Worked problems: an antibody Fv against a bacterial DUF3850 domain-containing protein

The target, a DUF3850 domain-containing protein from bacteria: MRQHHDLKSIPDHFQPSTEGRKTFEIRKDDRNFQVGDTVTLHEYCYDYYTGRQVSGRISYIDRFAQQEGYVVFALEWIGMWIVQ
The starting design, an antibody Fv with its VH and VL: VH: EVQLVESGAEVKKPGASVKVSCKASGYITSDSVIHWVRQAPGQRLEWMGWIDDLDGSTKYSQKFQDRVTITRDTSASTAYMELSSLRSEDTAIYYCARYVFGVKKTGGGRTPELTVYWGQGTLVTVSS VL: QSALTQPASVSGSPGQSITISCTGTSSDGEKFEAFSWFQQHPGKAPKLMLYDDSKRPSGVSSRFSGSKSGNTASLTISGLQAEDEADYYCSSSDSNYYSVFGGGTKLTVL

Predicted starting complex, target first:
Amino acid sequence: MRQHHDLKSIPDHFQPSTEGRKTFEIRKDDRNFQVGDTVTLHEYCYDYYTGRQVSGRISYIDRFAQQEGYVVFALEWIGMWIVQ
Amino acid sequence: EVQLVESGAEVKKPGASVKVSCKASGYITSDSVIHWVRQAPGQRLEWMGWIDDLDGSTKYSQKFQDRVTITRDTSASTAYMELSSLRSEDTAIYYCARYVFGVKKTGGGRTPELTVYWGQGTLVTVSS
Amino acid sequence: QSALTQPASVSGSPGQSITISCTGTSSDGEKFEAFSWFQQHPGKAPKLMLYDDSKRPSGVSSRFSGSKSGNTASLTISGLQAEDEADYYCSSSDSNYYSVFGGGTKLTVL
């Protein structure tokens, strides 16, 4: 069954995703990420959300050379939304 | 439901160090930022710093940056604050506050929702 | 050097509305983007009442509302009740992600 994940992203990491330059995330696998799952990144500033969002689908997952419990997954961007 | 339990009260002498722990129980994800805030008796809340559970990055108050270290153990869902070179004016209750960056599903959208959980506070007394 | 200034105390009678102000200043001209408000009863940890200037967490009464104009945030409590007697702190962060609390406002319900 395909799942959806809502994740937070700081501005310095969020902006490149909106521009299509960043197509991956490095995350603690506390949600059992799987290929085919969808992800929405929510931009935040440590004590508040900005309101910007970008969404994609996980296309590949790799654990090579990662800290224990962490994964890197690739994203195919479905679309970019700005929500207020 | 998330609950935060801080380590027990401490009595210290000037010049010593203290390390306060903040353990979370219940459902926990890496979507949190843990802030440390102290309150001297009868005084205002005073922000000391934060650690982002996501990547371990930190920010320290300029007042405390030379004496505070904030760390985390993600496998134990625990954050730590260590304050060194203690002085009598460091006598205070030390709180951890976990800012949880969640999402509320409404109608046809996904609305960001912030929740803040507080530990019970740890009294640190610094006296000769 | 950033600071948030609140009045030291505010009072009101049951059923009235009161407003607590919080004004940000910074020696570097930093802008405060979003304000939070915390309620603290004696001997207890603070509780989040408002975030992002005006949003209420689940479980917080609609009697609590907030707004911002420039670097001044306001917390309004309508239909004042005895249990609202507490200390209220505003909080925000600057563009360099330093957080700060206001000095606190003691609300007395007479």
């Amino acid at each position: 069954m395909r799942q959806h994940h809502d994740l937070k992203s700081i501005p310095d990491h969020f902006q490149p995703s909106t521009e299509g330059r960043k197509t991956f995330e490095i995350r603690k696998d506390d949600r059992n990420f799987q290929v085919g799952d969808t992800v929405t990144l929510h931009e935040y500033c440590y004590d508040y959300y900005t309101g910007r969002q970008v969404s994609g689908r996980i296309s590949y997952i790799d654990r090579f050379a990662q800290q224990e419990g962490y994964v890197v997954f690739a994203l195919e961007w479905i679309g970019m939304w700005i929500v207020q | 439901e998330v609950q935060l339990v801080e380590s027990g009260a401490e009595v210290k002498k000037p010049g010593a160090s203290v390390k306060v722990s903040c353990k979370a129980s219940g459902y926990i994800t890496s979507d949190s930022v843990i802030h440390w805030v102290r309150q001297a008796p009868g005084q205002r809340l005073e922000w000391m710093g934060w650690i982002d559970d996501l990547d371990g990055s930190t920010k320290y108050s300029q007042k405390f940056q030379d004496r505070v270290t904030i760390t985390r153990d993600t496998s134990a869902s625990t954050a730590y604050m260590e304050l060194s070179s203690l002085r009598s004016e460091d006598t205070a209750i030390y709180y951890c506050a976990r800012y949880v960056f969640g999402v509320k599903k409404t109608g046809g959208g996904r609305t960001p929702e912030l929740t803040v959980y507080w530990g019970q506070g740890t009294l640190v007394t610094v006296s000769s | 050097q950033s600071a948030l200034t609140q009045p030291a105390s505010v009072s009101g009678s049951p059923g009235q509305s009161i407003t607590i102000s919080c004004t940000g200043t910074s020696s570097d001209g930093e802008k405060f983007e979003a304000f939070s408000w915390f309620q603290q009863h004696p001997g207890k940890a603070p509780k989040l009442m408002l975030y992002d200037d005006s949003k209420r967490p689940s479980g917080v009464s609609s009697r609590f509302s907030g707004s911002k104009s420039g670097n001044t945030a306001s917390l309004t409590i309508s239909g004042l009740q005895a249990e609202d007697e507490a200390d209220y702190y505003c909080s925000s962060s600057d563009s360099n992600y330093y957080s700060v609390f206001g000095g606190g406002t003691k609300l007395t319900v007479l």

Every structure and every outcome below is computed by a structure prediction model; none has been checked by experiment. Residues are numbered straight along each chain as shown, not by an antibody numbering scheme.

The site on the target combines a basic patch with a tyrosine-rich loop. Strand residues Asp6, Leu7, Lys8, Arg27 and Lys28 lie on one side, with Arg31 in a loop close by. The loop from Tyr44 to Thr50 supplies Tyr44, Tyr46, Tyr48 and Tyr49, along with the acidic Asp47. In the starting model, VH Asp52 forms a salt bridge with target Lys8, and VH Asp31 forms one with target Arg31. VH Phe101 packs across Lys8 and much of the tyrosine loop, and VH Trp50 packs on Tyr46. On the light chain, VL Glu33 and Ala34 pack on Tyr48, while VL Tyr97 packs on Cys45 and Tyr46.

Problem 1. I only have budget for variants that improve binding. Does VH p.Leu54Glu / VL p.Ser95Asp qualify?

Solution. It doesn't; predicted binding is about flat, and the best design so far stays as it is. VH Leu54, in CDR-H2, has only slight contact with target Lys8, Arg27, Tyr44 and Tyr70. Glu54 touches Lys8, Ile26, Arg27, Lys28 and Tyr70 just as lightly. An acid suits these basic neighbours in principle, but no salt bridge appears in the model, which may be why nothing is gained. VL residue 95, in CDR-L3, has no lasting contact with the target as Ser or as Asp. Elsewhere, VL Tyr97 starts to pack on Pro11, and VH Ser32 loses its backbone hydrogen bond to Lys8.

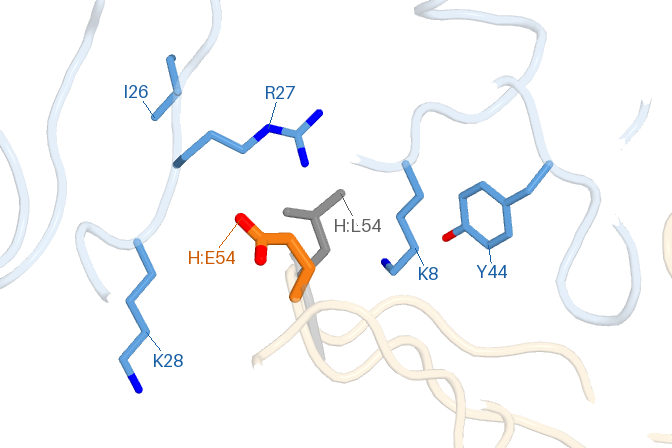
VH p.Leu54Glu with target Lys8, Ile26, Arg27, Lys28 and Tyr44; the old side chain is gray, the new one orange and the target's residues blue. Dashes in these pictures mark polar contacts in a single prediction; the description keeps to bonds found in a majority of the models.

Problem 2. In what direction, if any, would VH p.Pro112Val / VL p.Ser99Arg move binding to the target?

Solution. Downward, by prediction, so this variant is set aside. VH Pro112, in CDR-H3, packs on target Tyr49 in the best design so far. VL Ser99, in CDR-L3, only grazes target Asp47. In the variant, the model places neither Val112 nor Arg99 reliably, so their new contacts can't be read. Arginine's positive charge ought to suit Asp47, so simple charge matching doesn't account for the drop. The two mutations are not separated here, and the contacts leave the cause open.

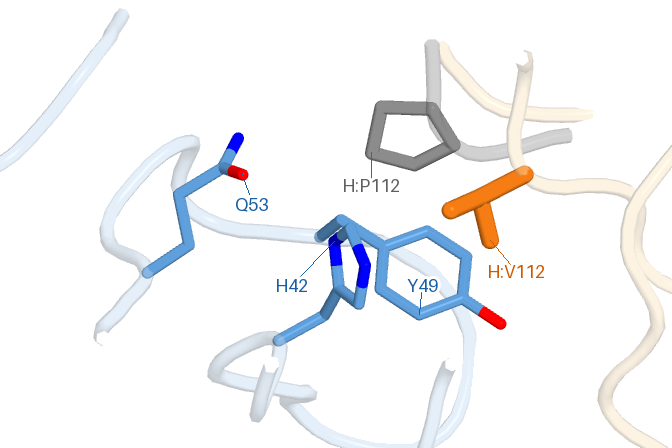
VH p.Pro112Val with target His42, Tyr49 and Gln53.

Problem 3. Would the VH p.Asp52Glu/p.Pro112Ala variant bind the target weaker than the best design so far, or stronger?

Solution. Weaker, most likely, and the best design so far is unchanged. VH Asp52, in CDR-H2, forms a salt bridge with target Lys8, hydrogen-bonds to Tyr44 and packs on Tyr46. VH Pro112 packs on Tyr49. Neither Glu52 nor Ala112 receives a dependable position in the model. Glutamate keeps the negative charge but has a longer side chain, so length may matter at residue 52 as well as charge. Alanine is also smaller than proline, and the pair can't show which mutation costs more.

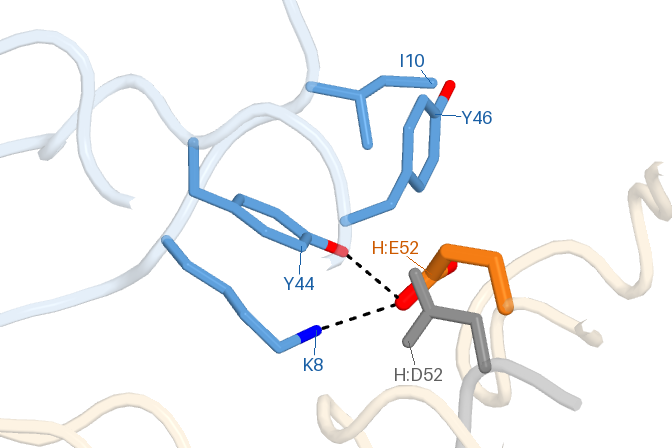
VH p.Asp52Glu with target Lys8, Ile10, Tyr44 and Tyr46.

Problem 4. Does binding survive VL p.Glu33Gly/p.Ala34Arg intact?

Solution. Yes, and it is predicted to improve by a large margin. Both mutations are carried forward in the new best design so far. They are neighbours in CDR-L1. Glu33 packs on target Tyr48, whereas Gly33 merely grazes it. Ala34 also packs on Tyr48; Arg34 keeps that contact, adds packing on Thr50, and hydrogen-bonds through its side chain to the backbone of Tyr49 and Thr50. The likely benefit is that a long, polar side chain reaches groups that alanine cannot. Still, the two mutations arrive together, so the gain can't be assigned to Arg34 alone. Elsewhere, VH Ser30 loses a hydrogen bond to Asp30.

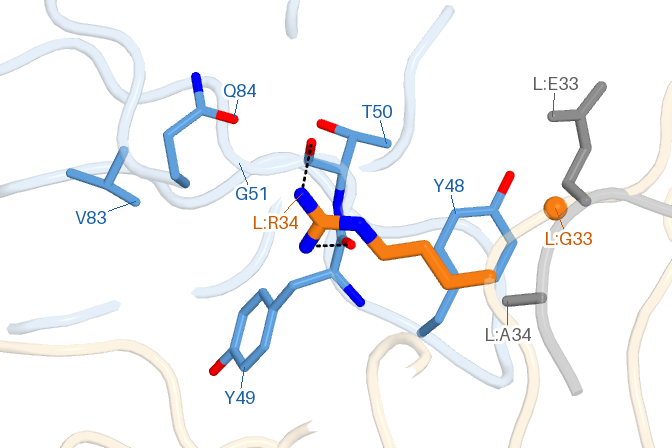
VL p.Ala34Arg and p.Glu33Gly with target Tyr48, Tyr49, Thr50, Gly51, Val83 and Gln84.

Problem 5. I only have budget for variants that improve binding. Does VH p.Thr29Phe / VL p.Arg34Tyr qualify?

Solution. It doesn't; predicted binding falls a long way, and the best design so far keeps Thr29 and Arg34. VH Thr29, in CDR-H1, lies lightly against target Asp30 and Arg31, and Phe29 holds no lasting contact. At VL residue 34, Tyr gives up the packing on Tyr48 and Thr50 and the hydrogen bonds to the backbone of Tyr49 and Thr50. It packs on Cys45 instead. Tyrosine lacks arginine's charge and flexible length, which may be why it doesn't replace those contacts. How much Phe29 adds to the loss is unknown.

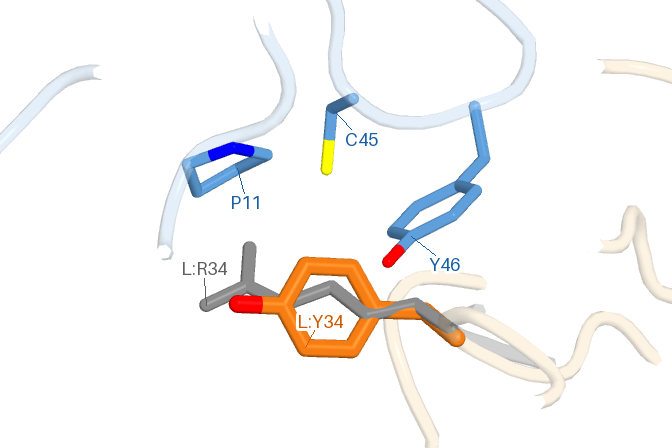
VL p.Arg34Tyr with target Pro11, Cys45 and Tyr46, the old binder laid onto the new pose.

Problem 6. In what direction, if any, would VH p.Asp52Trp/p.Leu114Gln move binding to the target?

Solution. Upward, the model predicts, and both mutations join the best design so far. In CDR-H2, Asp52 gives up its salt bridge with target Lys8 and its hydrogen bond to Tyr44. Trp52 packs on Lys8, Ile10 and Tyr46. In CDR-H3, Leu114 only skims Asp47, while Gln114 packs on and hydrogen-bonds to Tyr44, and its side chain hydrogen-bonds to the backbone of Asp47. Broad aromatic packing at one position and new polar contacts at the other could each help, but the pair doesn't separate them. Around them, VH Ser30 gains contacts with Lys28 and Asp30, VH Asp31 gains a backbone hydrogen bond to Lys8, and VH Phe101 loses its packing on Tyr44, Tyr46 and Asp47.

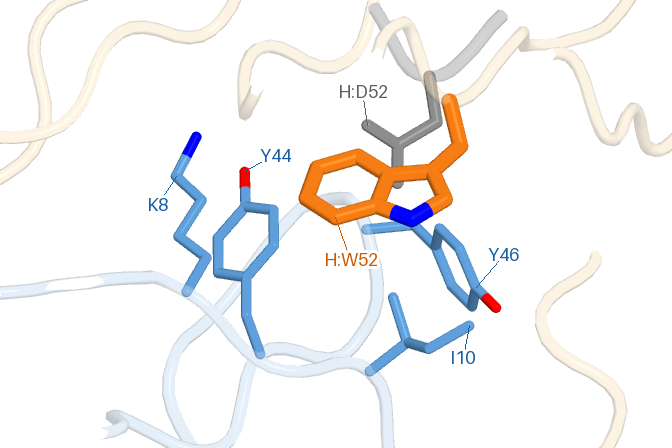
VH p.Asp52Trp with target Lys8, Ile10, Tyr44 and Tyr46.

Problem 7. Would the VH p.Trp50Gln / VL p.Ser36Thr variant bind the target weaker than the best design so far, or stronger?

Solution. Much weaker, most likely, so Trp50 and Ser36 stay. VH Trp50, in CDR-H2, packs on target Tyr46, and Gln50 still does. VL residue 36, in CDR-L1, makes slight contact with Asp47 as Ser or as Thr. Elsewhere, VH Lys59 begins to pack on Tyr46, and VL Ser93 loses its hydrogen bond to Asp47. These changes look small beside the size of the predicted loss. Glutamine has none of tryptophan's aromatic surface, which may be part of the answer, but the contacts don't fully explain it.

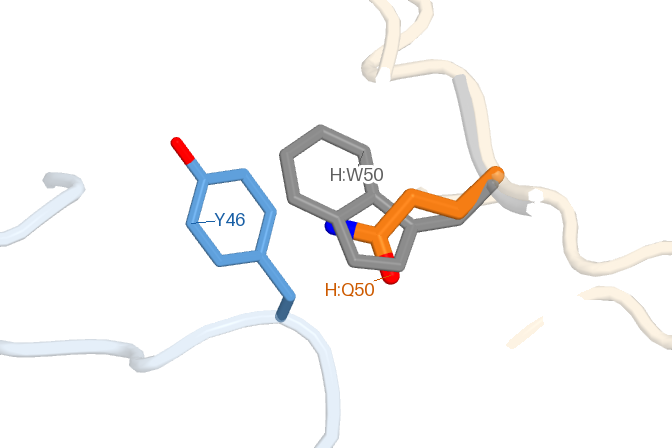
VH p.Trp50Gln with target Tyr46.

Problem 8. Does binding survive VH p.Ser32Asp/p.Val103Lys intact?

Solution. Yes, and it is predicted to improve; both mutations enter the best design so far. Ser32, in CDR-H1, has only a light touch on target Lys8, while Asp32 forms a salt bridge with it. Val103, in CDR-H3, packs on Asp6, but Lys103 keeps no lasting contact with the target. An acid facing a lysine is a natural match, so Asp32 is the more plausible source of the gain, though the pair doesn't prove it. Nearby, VH Asp31 gains a salt bridge with Arg27 and loses its backbone hydrogen bond to Lys8, and VH Thr111 starts to pack on Tyr49. VH Trp52 no longer packs on Lys8, nor VH Phe101 on His42.

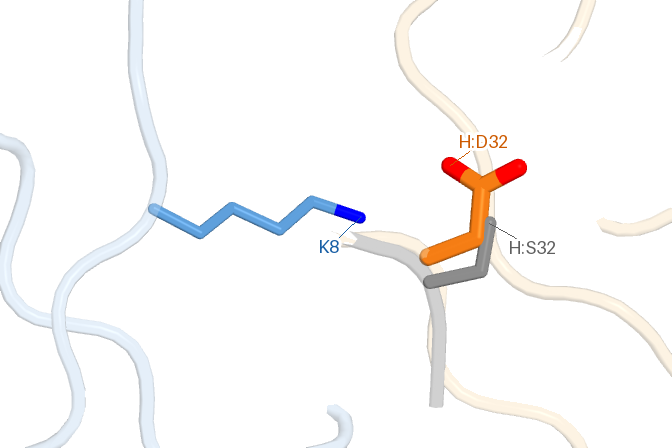
VH p.Ser32Asp with target Lys8.

Problem 9. I only have budget for variants that improve binding. Does VL p.Gly33Asn/p.Tyr97Arg qualify?

Solution. It doesn't; binding is predicted to go down, and the best design so far stands. In CDR-L1, Gly33 grazes target Tyr48, while Asn33 packs on it and hydrogen-bonds to it. In CDR-L3, Tyr97 packs on Pro11, Cys45 and Tyr46, and Arg97 keeps only Tyr46. The lost aromatic packing at residue 97 probably outweighs what Asn33 gains, although the two mutations are tested only together.

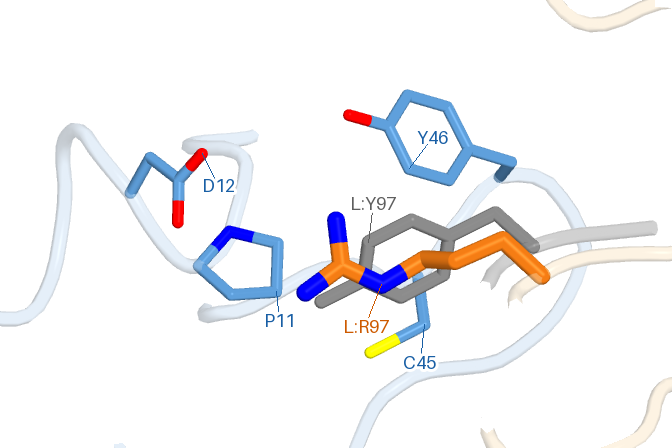
VL p.Tyr97Arg with target Pro11, Asp12, Cys45 and Tyr46.

Problem 10. In what direction, if any, would VH p.Asp31Tyr/p.Gly109Leu move binding to the target?

Solution. Downward, and by a large predicted margin; Asp31 and Gly109 remain. Asp31, in CDR-H1, forms salt bridges with target Arg27 and Arg31, packs on Lys8, and hydrogen-bonds through its side chain to the Lys8 backbone. Gly109, in CDR-H3, is only in slight contact with Gln53 and Val83. The model gives neither replacement a trustworthy position. Tyrosine carries no negative charge to answer the two arginines, which is a likely reason for much of the loss, though Leu109 may contribute.

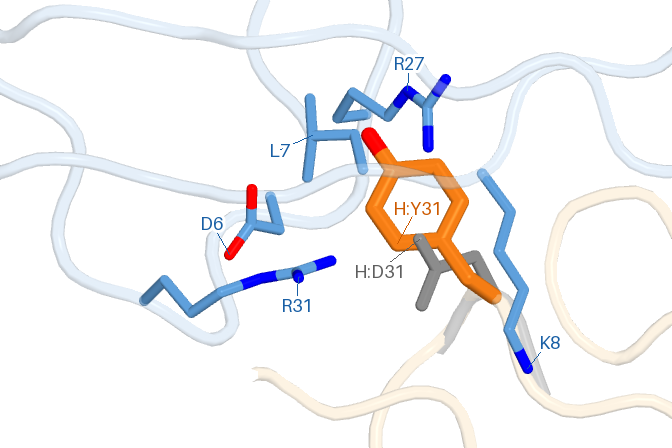
VH p.Asp31Tyr with target Asp6, Leu7, Lys8, Arg27 and Arg31, the variant laid onto the earlier design's pose.

Problem 11. Would the VH p.Gly109Pro / VL p.Ser93Ala variant bind the target weaker than the best design so far, or stronger?

Solution. Probably neither; the two are predicted to be roughly equal, and the best design so far is kept. At VH residue 109, Pro has the same faint contact with target Gln53 and Val83 as Gly. VL Ser93, in CDR-L3, hydrogen-bonds to Asp47. Ala93 can't do so through its side chain and only skims Asp47 and Tyr48. That hydrogen bond therefore seems to add little to predicted binding, unless Pro109 quietly makes up for it.

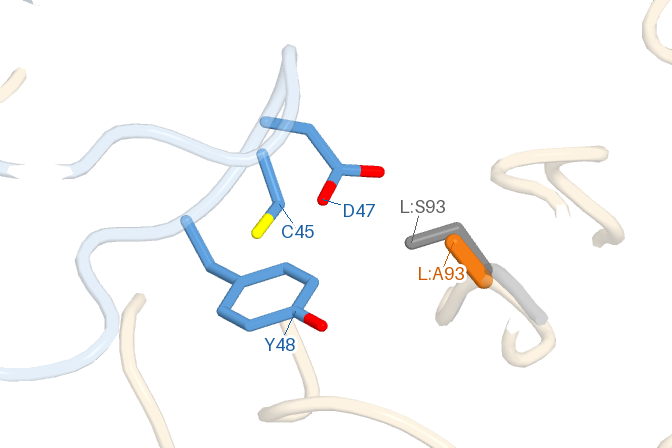
VL p.Ser93Ala with target Cys45, Asp47 and Tyr48.

Problem 12. Does binding survive VH p.Tyr27Phe/p.Gly109Glu intact?

Solution. Yes, about intact by prediction, with no gain to carry forward. Tyr27, in CDR-H1, lightly touches target Asp30 and Arg31; Phe27 touches only Asp30. Glu109 has no lasting contact, where Gly109 had a faint one. The larger shifts are elsewhere. VH Asp32 loses its salt bridge with Lys8 and VH Thr111 its packing on Tyr49, while VH Trp52 packs on Tyr46 and VH Phe101 on His42 and Tyr49. The new packing may offset the lost charge pair.

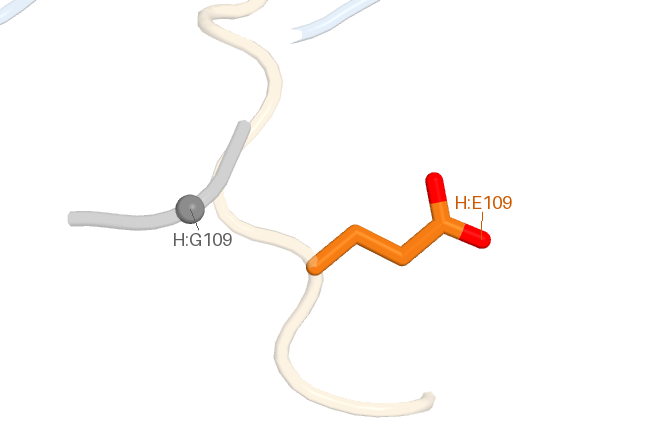
VH p.Gly109Glu, with the old binder laid onto the new pose; no target residue is close enough to be drawn.

Problem 13. I only have budget for variants that improve binding. Does VH p.Phe101Tyr / VL p.Ser93His qualify?

Solution. It doesn't; predicted binding goes down, and Phe101 and Ser93 stay. VH Phe101, in CDR-H3, packs on target Asp6, Leu7 and Lys8. Tyr101 keeps Asp6 and Lys8, adds side-chain hydrogen bonds to their backbones, and loses Leu7. VL His93 keeps the hydrogen bond to Asp47 and adds packing on Tyr48, and VH Pro112 gains packing on Asp6. On contacts alone this looks like an improvement, so they don't explain the result. One possibility is that tyrosine's added polarity suits the spot beside Leu7 less well.

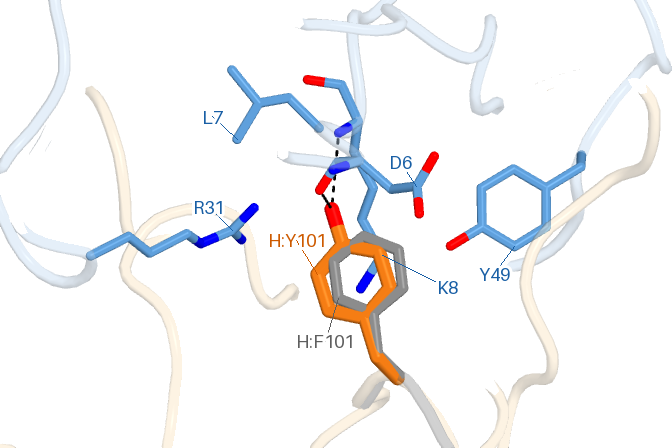
VH p.Phe101Tyr with target Asp6, Leu7, Lys8, Arg31 and Tyr49.

Problem 14. In what direction, if any, would VL p.Arg34Ser/p.Ser99Pro move binding to the target?

Solution. Downward, by prediction, so Arg34 and Ser99 remain in the best design so far. Ser34 still packs on target Tyr48 but loses arginine's hydrogen bonds to the backbone of Tyr49 and Thr50. In CDR-L3, Ser99 hydrogen-bonds to Asp47, while Pro99, whose side chain can't form such a bond, is left with slight contact. Polar contacts vanish at both positions, and either loss, or both, could lie behind the decline.

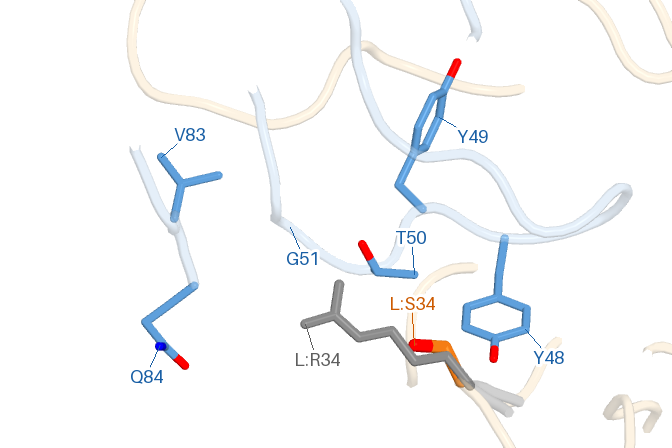
VL p.Arg34Ser with target Tyr48, Tyr49, Thr50, Gly51, Val83 and Gln84.

Problem 15. Would the VH p.Gly109Arg / VL p.Arg34Ala variant bind the target weaker than the best design so far, or stronger?

Solution. Probably neither; predicted binding is about equal, and the best design so far doesn't change. VL Ala34 packs on target Tyr48 but lacks arginine's hydrogen bonds to the backbone of Tyr49 and Thr50. VH Arg109 makes no lasting contact. VH Asp32 also loses its salt bridge with Lys8. In return, VH Phe101 packs on Tyr49, VH Gln114 packs on Tyr44, and the side chain of VL Asp52 hydrogen-bonds to the Tyr49 backbone. These gains may balance the losses. The result also cautions against treating Arg34 as indispensable.

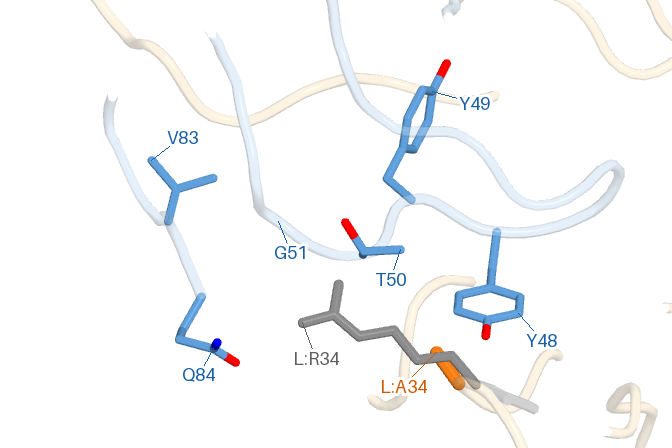
VL p.Arg34Ala with target Tyr48, Tyr49, Thr50, Gly51, Val83 and Gln84.

Problem 16. Does binding survive VH p.Asp31Asn / VL p.Tyr97Val intact?

Solution. No, it is predicted to weaken greatly, and both original residues are kept. VH Asp31 forms salt bridges with target Arg27 and Arg31, and VL Tyr97 packs on Pro11, Cys45 and Tyr46. The model places neither Asn31 nor Val97 with confidence. Asparagine is close to aspartate in size but has no charge, and valine has no aromatic ring. Each change plausibly hurts, but their shares can't be separated.

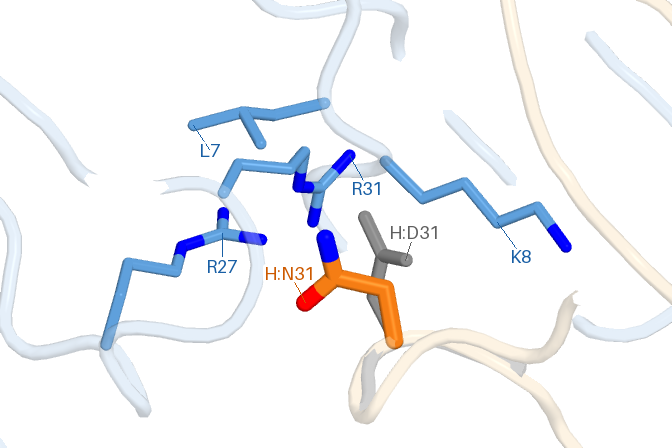
VH p.Asp31Asn with target Leu7, Lys8, Arg27 and Arg31, the variant laid onto the earlier design's pose.

The overall best is the design reached with VH p.Ser32Asp/p.Val103Lys. It also carries VH p.Asp52Trp/p.Leu114Gln and VL p.Glu33Gly/p.Ala34Arg, and it is predicted to bind far better than the starting design.

The final design, VH and VL: VH: EVQLVESGAEVKKPGASVKVSCKASGYITSDDVIHWVRQAPGQRLEWMGWIWDLDGSTKYSQKFQDRVTITRDTSASTAYMELSSLRSEDTAIYYCARYVFGKKKTGGGRTPEQTVYWGQGTLVTVSS VL: QSALTQPASVSGSPGQSITISCTGTSSDGEKFGRFSWFQQHPGKAPKLMLYDDSKRPSGVSSRFSGSKSGNTASLTISGLQAEDEADYYCSSSDSNYYSVFGGGTKLTVL

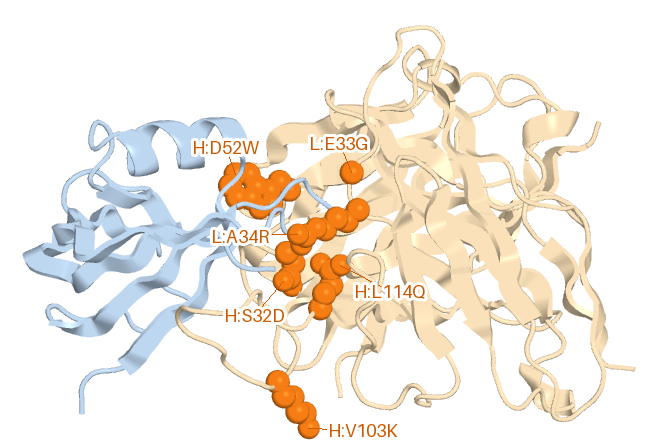
The whole final complex, with the target pale blue, the binder pale orange, and the side chains that differ from the start shown as orange spheres.

What does this target want from a binder? The predictions favor acid against the basic patch. VH Asp31 meets Arg27 and Arg31, and both variants that remove its charge are predicted to fall far, though each carries a second mutation. VH Asp32 suits Lys8, but its salt bridge disappears in two variants that hold level, so it looks helpful rather than essential.

The tyrosine loop and its surroundings favor aromatic packing. VH Trp50 on Tyr46 and VL Tyr97 on Pro11, Cys45 and Tyr46 are best left alone, as is VH Phe101 on Asp6, Leu7 and Lys8, where even tyrosine comes with a loss. VH residue 52 does well as Trp, alongside Gln114, and poorly as Glu, alongside Ala112. VH Pro112 is also worth keeping, since both variants that replace it decline.

VL residue 34 is less settled. Arg arrives with a large predicted gain beside Gly33, Tyr and Ser come with losses, and Ala holds level. VH Gly109 tolerates Pro, Glu and Arg without a clear change, so it is a poor place to look for gains. The things to avoid are removing the charge at VH Asp31, trading the key aromatics for polar or smaller side chains, and assuming that a longer list of contacts must mean a better predicted outcome.